Side-chain changes in a minibinder designed against an SMI1/KNR4 family protein

The target was an SMI1/KNR4 family protein from Bacillales, with the sequence: MNEDIKKIIDCLKEGLQEAPSTIIFGKLNDGFTGIHEEADSLKLGKYYDLLKITNGARCGDIDFWSYSEFESRQYVLSDIQDDKESWLAIGQILYEPLIMNRFDGNVYKLDEDGTTMNGFGELDFFMQNVVFGSGYCKVIPDSEQDDWFLFLKEKRIISE

The starting binder, a 64-residue miniprotein, had the sequence: MSEKRFELFLERTEERLDKLPNMSEAQKKITLKKIRKKFDSNKFSDEQVKKYNALMQKKLRQNR

The two are predicted to dock like this:
Amino acid sequence: MNEDIKKIIDCLKEGLQEAPSTIIFGKLNDGFTGIHEEADSLKLGKYYDLLKITNGARCGDIDFWSYSEFESRQYVLSDIQDDKESWLAIGQILYEPLIMNRFDGNVYKLDEDGTTMNGFGELDFFMQNVVFGSGYCKVIPDSEQDDWFLFLKEKRIISE
Amino acid sequence: MSEKRFELFLERTEERLDKLPNMSEAQKKITLKKIRKKFDSNKFSDEQVKKYNALMQKKLRQNR
């Protein structure tokens, strides 16, 4: 996981502890501290790296599943026809599944039919440019005045 | 919408509605607007519409 992303997450964790009640949909859990198993690292790919930094996160209308939730969320993948073993459901974007290819770390949103994938690039890029960046407003409609987006501006994670 | 995708939508909607007591009036308005826009932009079966309406009625009533 990119060092800049770790720094952003640490900054936002601190801000959320100080946060007024106006940031209702912001939560960055602590990363898990143990190595659960080497097989889990291979199975989960880049998603495992995220769990070590934050084990479940709510970033406005974008959620990342915690390790304990992870298995219960995989049911959304059942309609994917090709290369089923490659895909992980790692979260959601405004009520649509956020999935990742475990081998290359590329992330996608499944459409409402569960068959079309809309790509966002590699997980680090998605985190930095969409979740914690100006791309949030391009992905989440009507969000320029959202508490999450304004929080990112307040913490100077994104420019005004 | 497939039942699996509808299950995710309904679950996440319920979770956000459970936070209504913690929101300002402006936050409630934005949150409900986003839920409604997402509902309106998707094709749901009659049974799915019934479940959504029941959830909305239940949660909005509980927060009065």

All structures and binding effects described here were computed, and none was measured.

Step 1 introduced R5Y in helix 1 of the binder and was predicted to impair binding. R5 had rested against target P97 and E112 and hydrogen bonded to the backbone of L110 and D111. The variant could not be docked reliably, so the tyrosine's contacts were unknown. The starting design remained the parent, the best design so far and the basis for the next change.

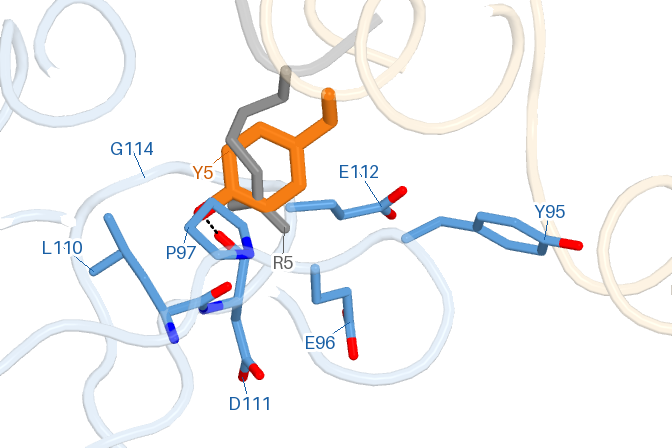
R5Y beside target E96, P97, L110, D111 and E112, with the old side chain in gray, the new one in orange and target residues in blue. Dashes in these pictures mark polar contacts in a single prediction; the text goes by what most predictions agree on, which may be fewer bonds.

Step 2, R12M in helix 1, was expected to enhance affinity greatly. R12 had formed a salt bridge with target D63, but it also lay near the positive charges of R58 and R73. Methionine kept the arginine's contacts with target W65 and Y95 and added Q92. A neutral, flexible side chain probably suited this aromatic surface, relieving repulsion that outweighed the salt bridge. This variant became the parent.

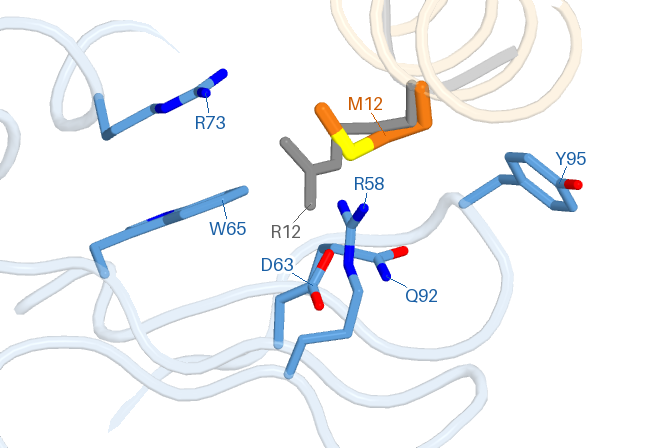
R12M with target R58, D63, W65, R73, Q92 and Y95.

In step 3, K4L and R5Y together came out far behind in the prediction. In the parent, K4 lay against target Y75 and hydrogen bonded to S78, while R5 now also formed a salt bridge with E96. Leucine could not supply that hydrogen bond, nor tyrosine the charge, but the variant's placement was too uncertain to show what mattered. Neither change was kept.

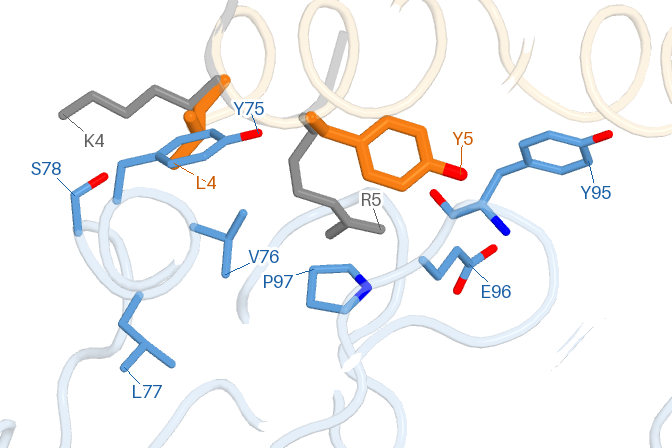
K4L and R5Y, overlaid on the parent's pose, near target Y75, S78, E96 and P97.

Step 4 combined K19Y in helix 1 with K34E in helix 2, and the calculation strongly disfavored the pair. K19 had contacted target I24 and F25, close to R58, whereas tyrosine only grazed I23 and R58. K34 had formed salt bridges with target D61 and D146, and glutamate found no stable partner. Reversing a charge beside two aspartates was a plausible cause, although the changes were not separated. Both were discarded.

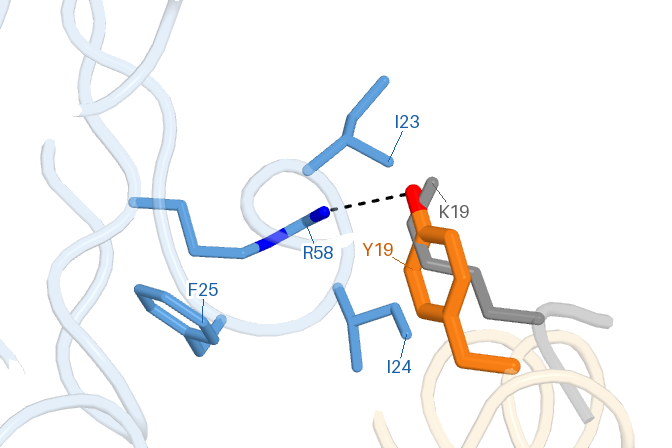
K19Y with target I23, I24, F25 and R58.

Step 5 applied R5Y alone to the R12M parent and was predicted to reduce affinity sharply. The tyrosine lay along target E96, P97, L110, D111, E112 and G114 and preserved the backbone hydrogen bonds to L110 and D111. The salt bridge to E96 was lost, which may have been costly in this parent, but the otherwise extensive contacts did not explain so large a drop. The parent was retained.

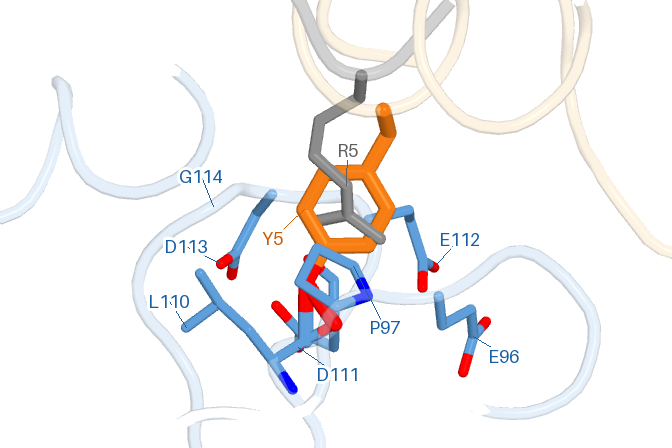
R5Y with target E96, P97, L110, D111, E112 and G114.

In step 6, R16W in helix 1 and M23A in the loop after it were jointly predicted to be deleterious. Tryptophan lay against target F25, D61, L94 and Y95, but gave up the arginine's salt bridge with D61 and hydrogen bond to the G60 backbone. Shortening M23 preserved contact with target I24 and removed that with F25. Either change could have been responsible, and both were dropped.

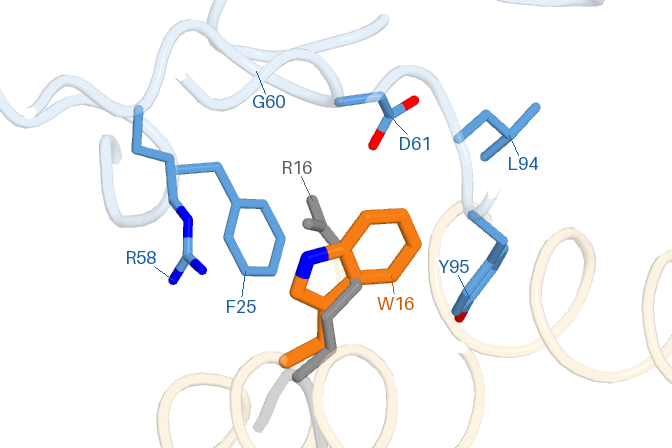
R16W with target F25, R58, G60, D61, L94 and Y95.

Step 7 made the change L8F in helix 1, which was predicted to improve binding. Leucine had reached only target E96 and P97. Phenylalanine retained these and extended to W65, Y75, V76, Q92 and Y95, while binder I35 also came into contact with Y95. The larger ring apparently filled an aromatic-lined pocket that leucine had left partly empty. L8F joined R12M in the parent.

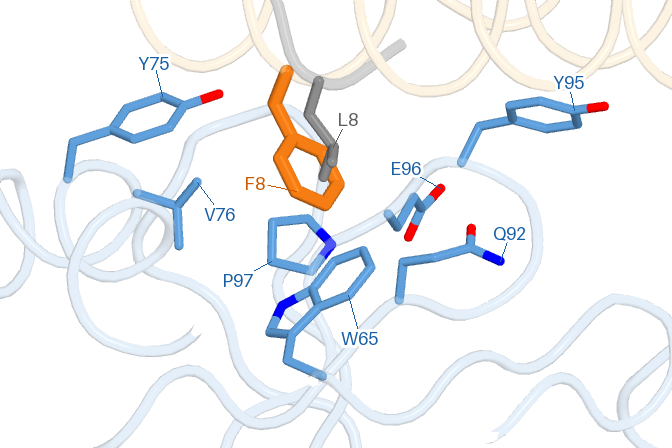
L8F with target W65, Y75, V76, Q92, Y95, E96 and P97.

Step 8, I35V in helix 2, came out behind in the prediction. Isoleucine had rested on target Y95, which valine, one carbon smaller, scarcely reached. The extra carbon was probably needed to close the packing against that ring, and I35 was retained.

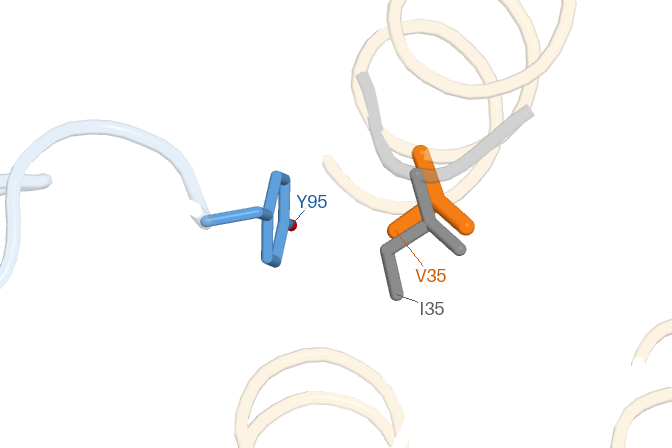
I35V with target Y95.

Step 9 paired R5Y with K19L, and the calculation favored the combination. Y5 hydrogen bonded to target E96 and lay against P97, D111 and E112, without the arginine's backbone hydrogen bonds. L19 made only marginal contact with target I24 and R58, but it removed a positive charge from beside R58. Binder S2 and K34 also gained contacts with target D113 and L94, respectively.

Relief of repulsion may have helped, and the tyrosine may have fitted differently now that F8 was present and R5 no longer formed a salt bridge with E96. K19L was not tested alone, so neither change could be credited. Both were carried into the parent.

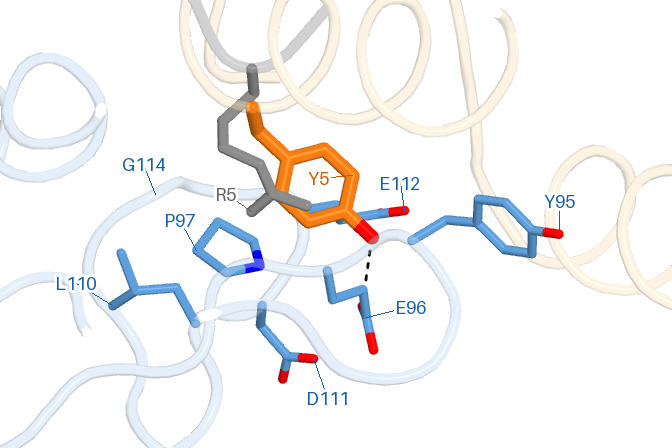
R5Y with target E96, P97, D111 and E112.

In step 10, E11Q in helix 1 and N42F in the loop after helix 2 were together predicted to be neutral. Glutamine kept the hydrogen bond to target Y75 but lost the salt bridge with R73. Phenylalanine lay against target E96 and E112, where asparagine had only brushed E112. Neither change was adopted.

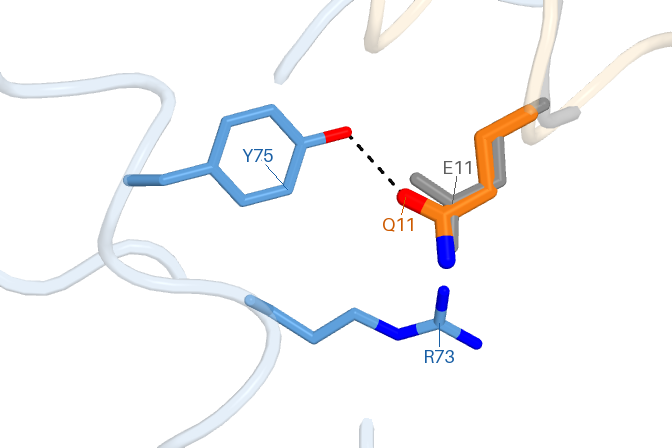
E11Q with target R73 and Y75.

Step 11, D40G in helix 2, was expected to leave affinity about the same. Neither aspartate nor glycine made lasting contact with the target, consistent with a position outside the interface. The parent kept D40.

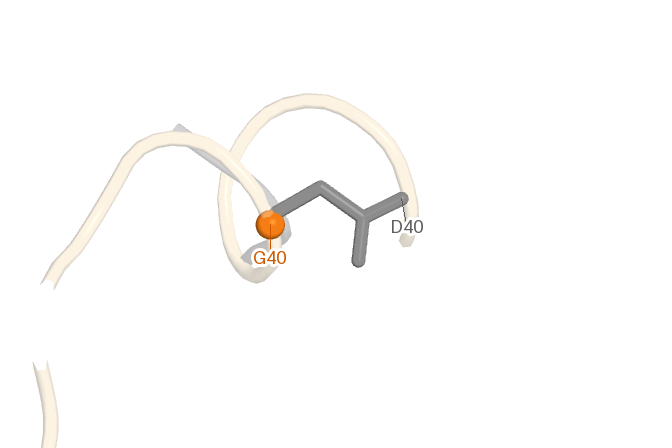
D40G, with no target residue close enough to be drawn.

Step 12 combined M1H at the N terminus with R16M and came out level in the prediction. Histidine preserved the contact with target E112 and added a hydrogen bond to it. M16 only skimmed target R58 and Y95, losing the salt bridge with D61 and the hydrogen bonds to the I24 and G60 backbone. It also removed a positive charge near R58, so gains and losses may have cancelled. The parent was unchanged.

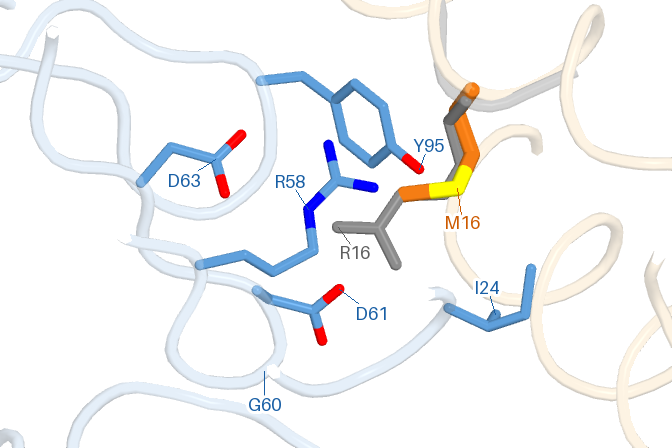
R16M with target I24, R58, G60, D61 and Y95.

In step 13, S2D in the N-terminal loop was predicted to impair binding. Serine had hydrogen bonded to target D79, contacted D113 and shared a backbone hydrogen bond with E112. Aspartate lost these interactions and placed a negative charge near D79, which probably repelled it. Binder K4 gained a salt bridge with D79, apparently without making up the loss. S2 was retained.

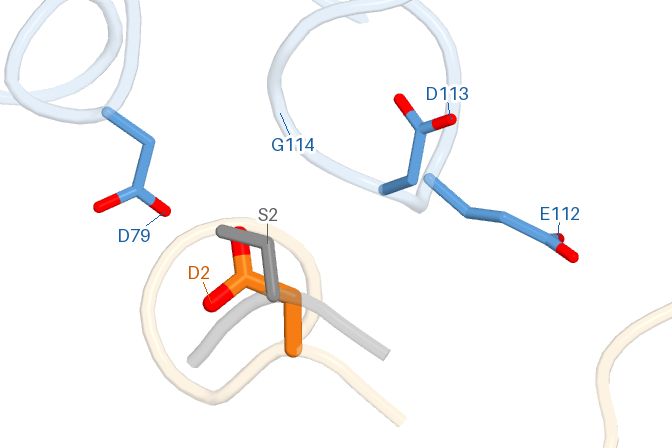
S2D with target D79, E112 and D113.

Step 14, M1A with F8Y, was predicted to be strongly deleterious. Alanine still touched target E112. Y8 stayed against target Y75, V76, Y95, E96 and P97 but lost W65 and Q92, and the hydrogen bonds from binder S2 to D79 and Y5 to E96 disappeared. The pocket may have had no room or partner for the added hydroxyl, although M1A could also have contributed. Both changes were rejected.

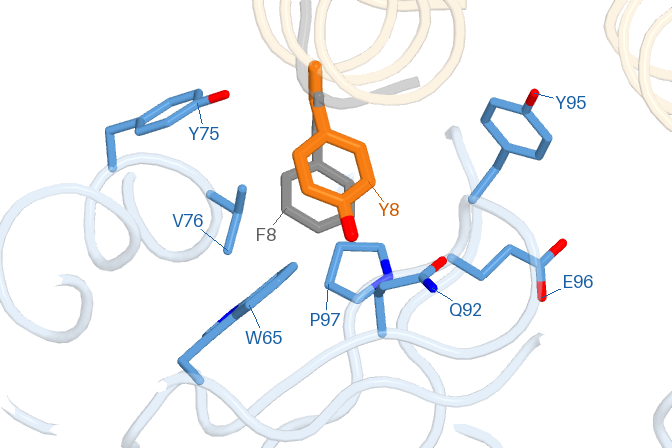
F8Y with target W65, Y75, V76, Q92, Y95, E96 and P97.

Step 15 tested E11Q alone, and the calculation neither favored nor disfavored it. The hydrogen bond to target Y75 again survived while the salt bridge with R73 was lost, suggesting that this charge pair contributed little. The parent kept E11.

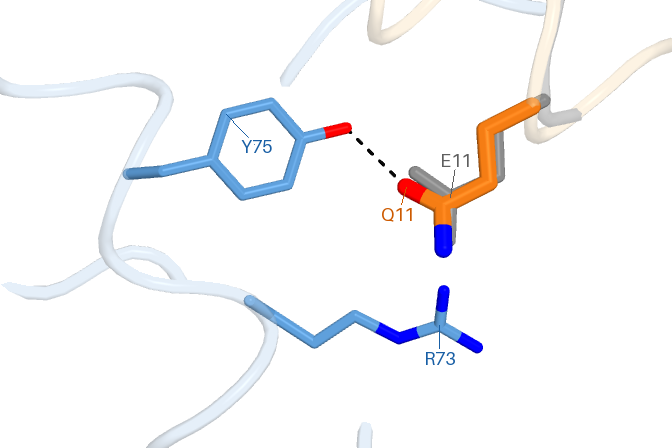
E11Q with target R73 and Y75.

In step 16, M1R and N22F, the latter at the end of helix 1, were expected to have little joint effect on affinity. Arginine formed no salt bridge with target E112 and made less contact with it than methionine had. Phenylalanine likewise only grazed target I24, on which asparagine had rested. Both positions seemed peripheral, and neither change was kept.

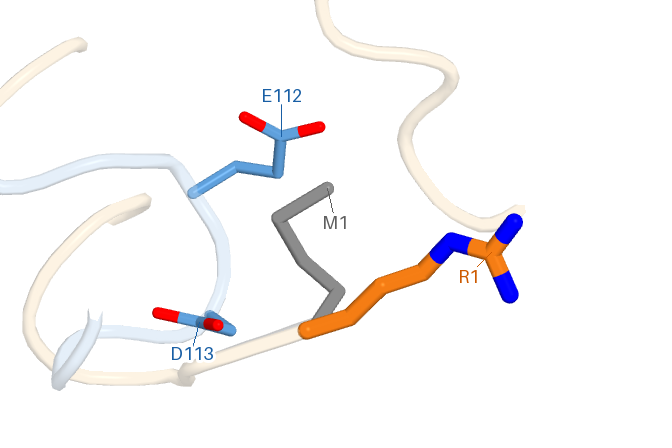
M1R with target E112 and D113.

Step 17, N42F alone, was predicted to be neutral. The ring again lay against target E96 and E112, and binder Y5 gained a hydrogen bond to the L110 backbone. However, binder S2 lost contact with target D113 and F8 with Y95. These shifts may have offset each other, and a nonpolar ring probably gained little between two glutamates. N42 stayed.

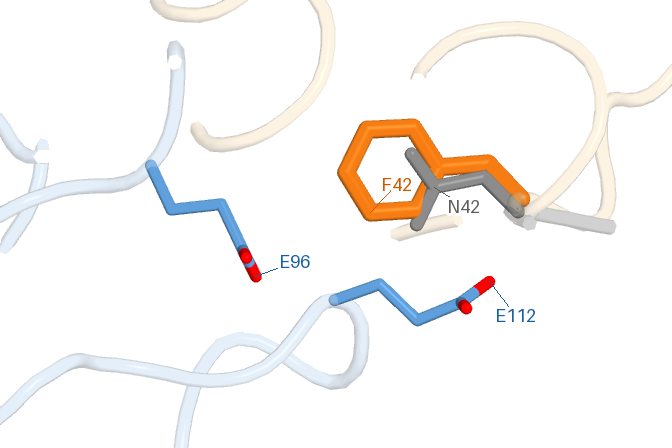
N42F with target E96 and E112.

Step 18 introduced I30L in helix 2 and came out even with the parent in the prediction. Leucine kept the contact with target Q145 and added D142, while binder K34 gained a hydrogen bond to the P141 backbone. This polar patch appeared indifferent to the shape of the aliphatic side chain, and the change was not adopted.

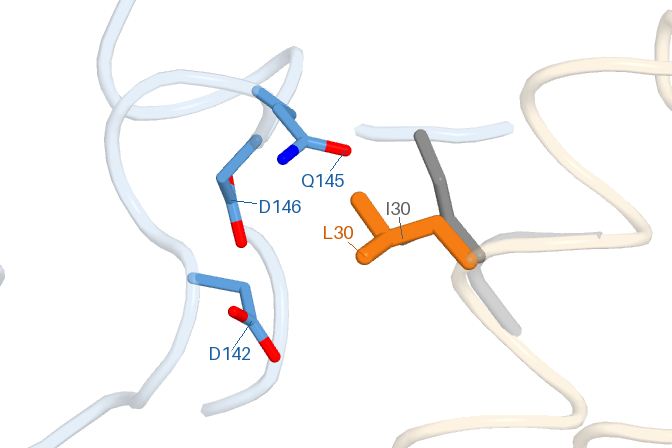
I30L with target D142, Q145 and D146.

In step 19, K37R in helix 2 was predicted to leave binding essentially unaltered. Both side chains formed a salt bridge with target D142, so either positive group seemed to serve. The parent kept K37.

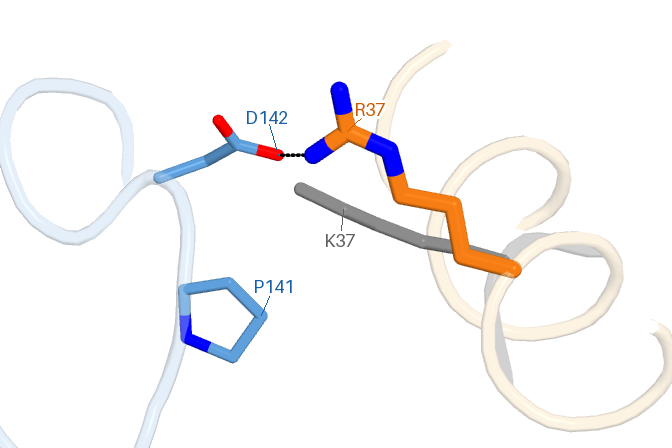
K37R with target P141 and D142.

The best design overall was the product of step 9, carrying R5Y, L8F, R12M and K19L. It came out far ahead of the starting design in the prediction, with a confidently modelled interface. Its sequence was: MSEKYFEFFLEMTEERLDLLPNMSEAQKKITLKKIRKKFDSNKFSDEQVKKYNALMQKKLRQNR

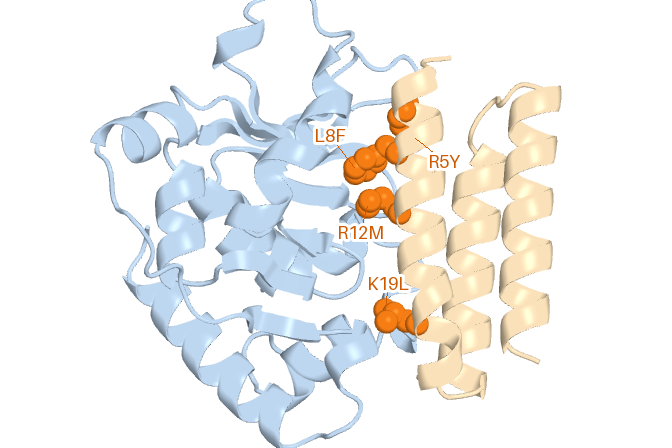
The final complex, with the target in pale blue, the binder in pale orange and the side chains that differ from the start as orange spheres.

The predictions favored a binder whose first helix presented nonpolar side chains to the target surface around W65, Q92 and Y95. The clearest preferences were methionine over arginine at binder position 12 and phenylalanine over leucine at position 8, supported from helix 2 by isoleucine over valine at position 35. Tyrosine at position 5 was favored only in a design that also had F8 and L19.

Around this core, the calculations favored serine over aspartate at position 2, facing target D79. The best design also kept positive side chains at binder positions 16, 34 and 37, facing target D61, D146 and D142, although the charge at 16 could be removed alongside M1H without predicted loss. The substitutions tested alone at positions 11, 30, 37, 40 and 42 made little predicted difference. The predictions argued against a positive charge at position 12, near target R58 and R73, and a negative one at position 2. Less certainly, because they were tested only in pairs, they also argued against glutamate at position 34, tryptophan at position 16 and a hydroxyl on the ring at position 8.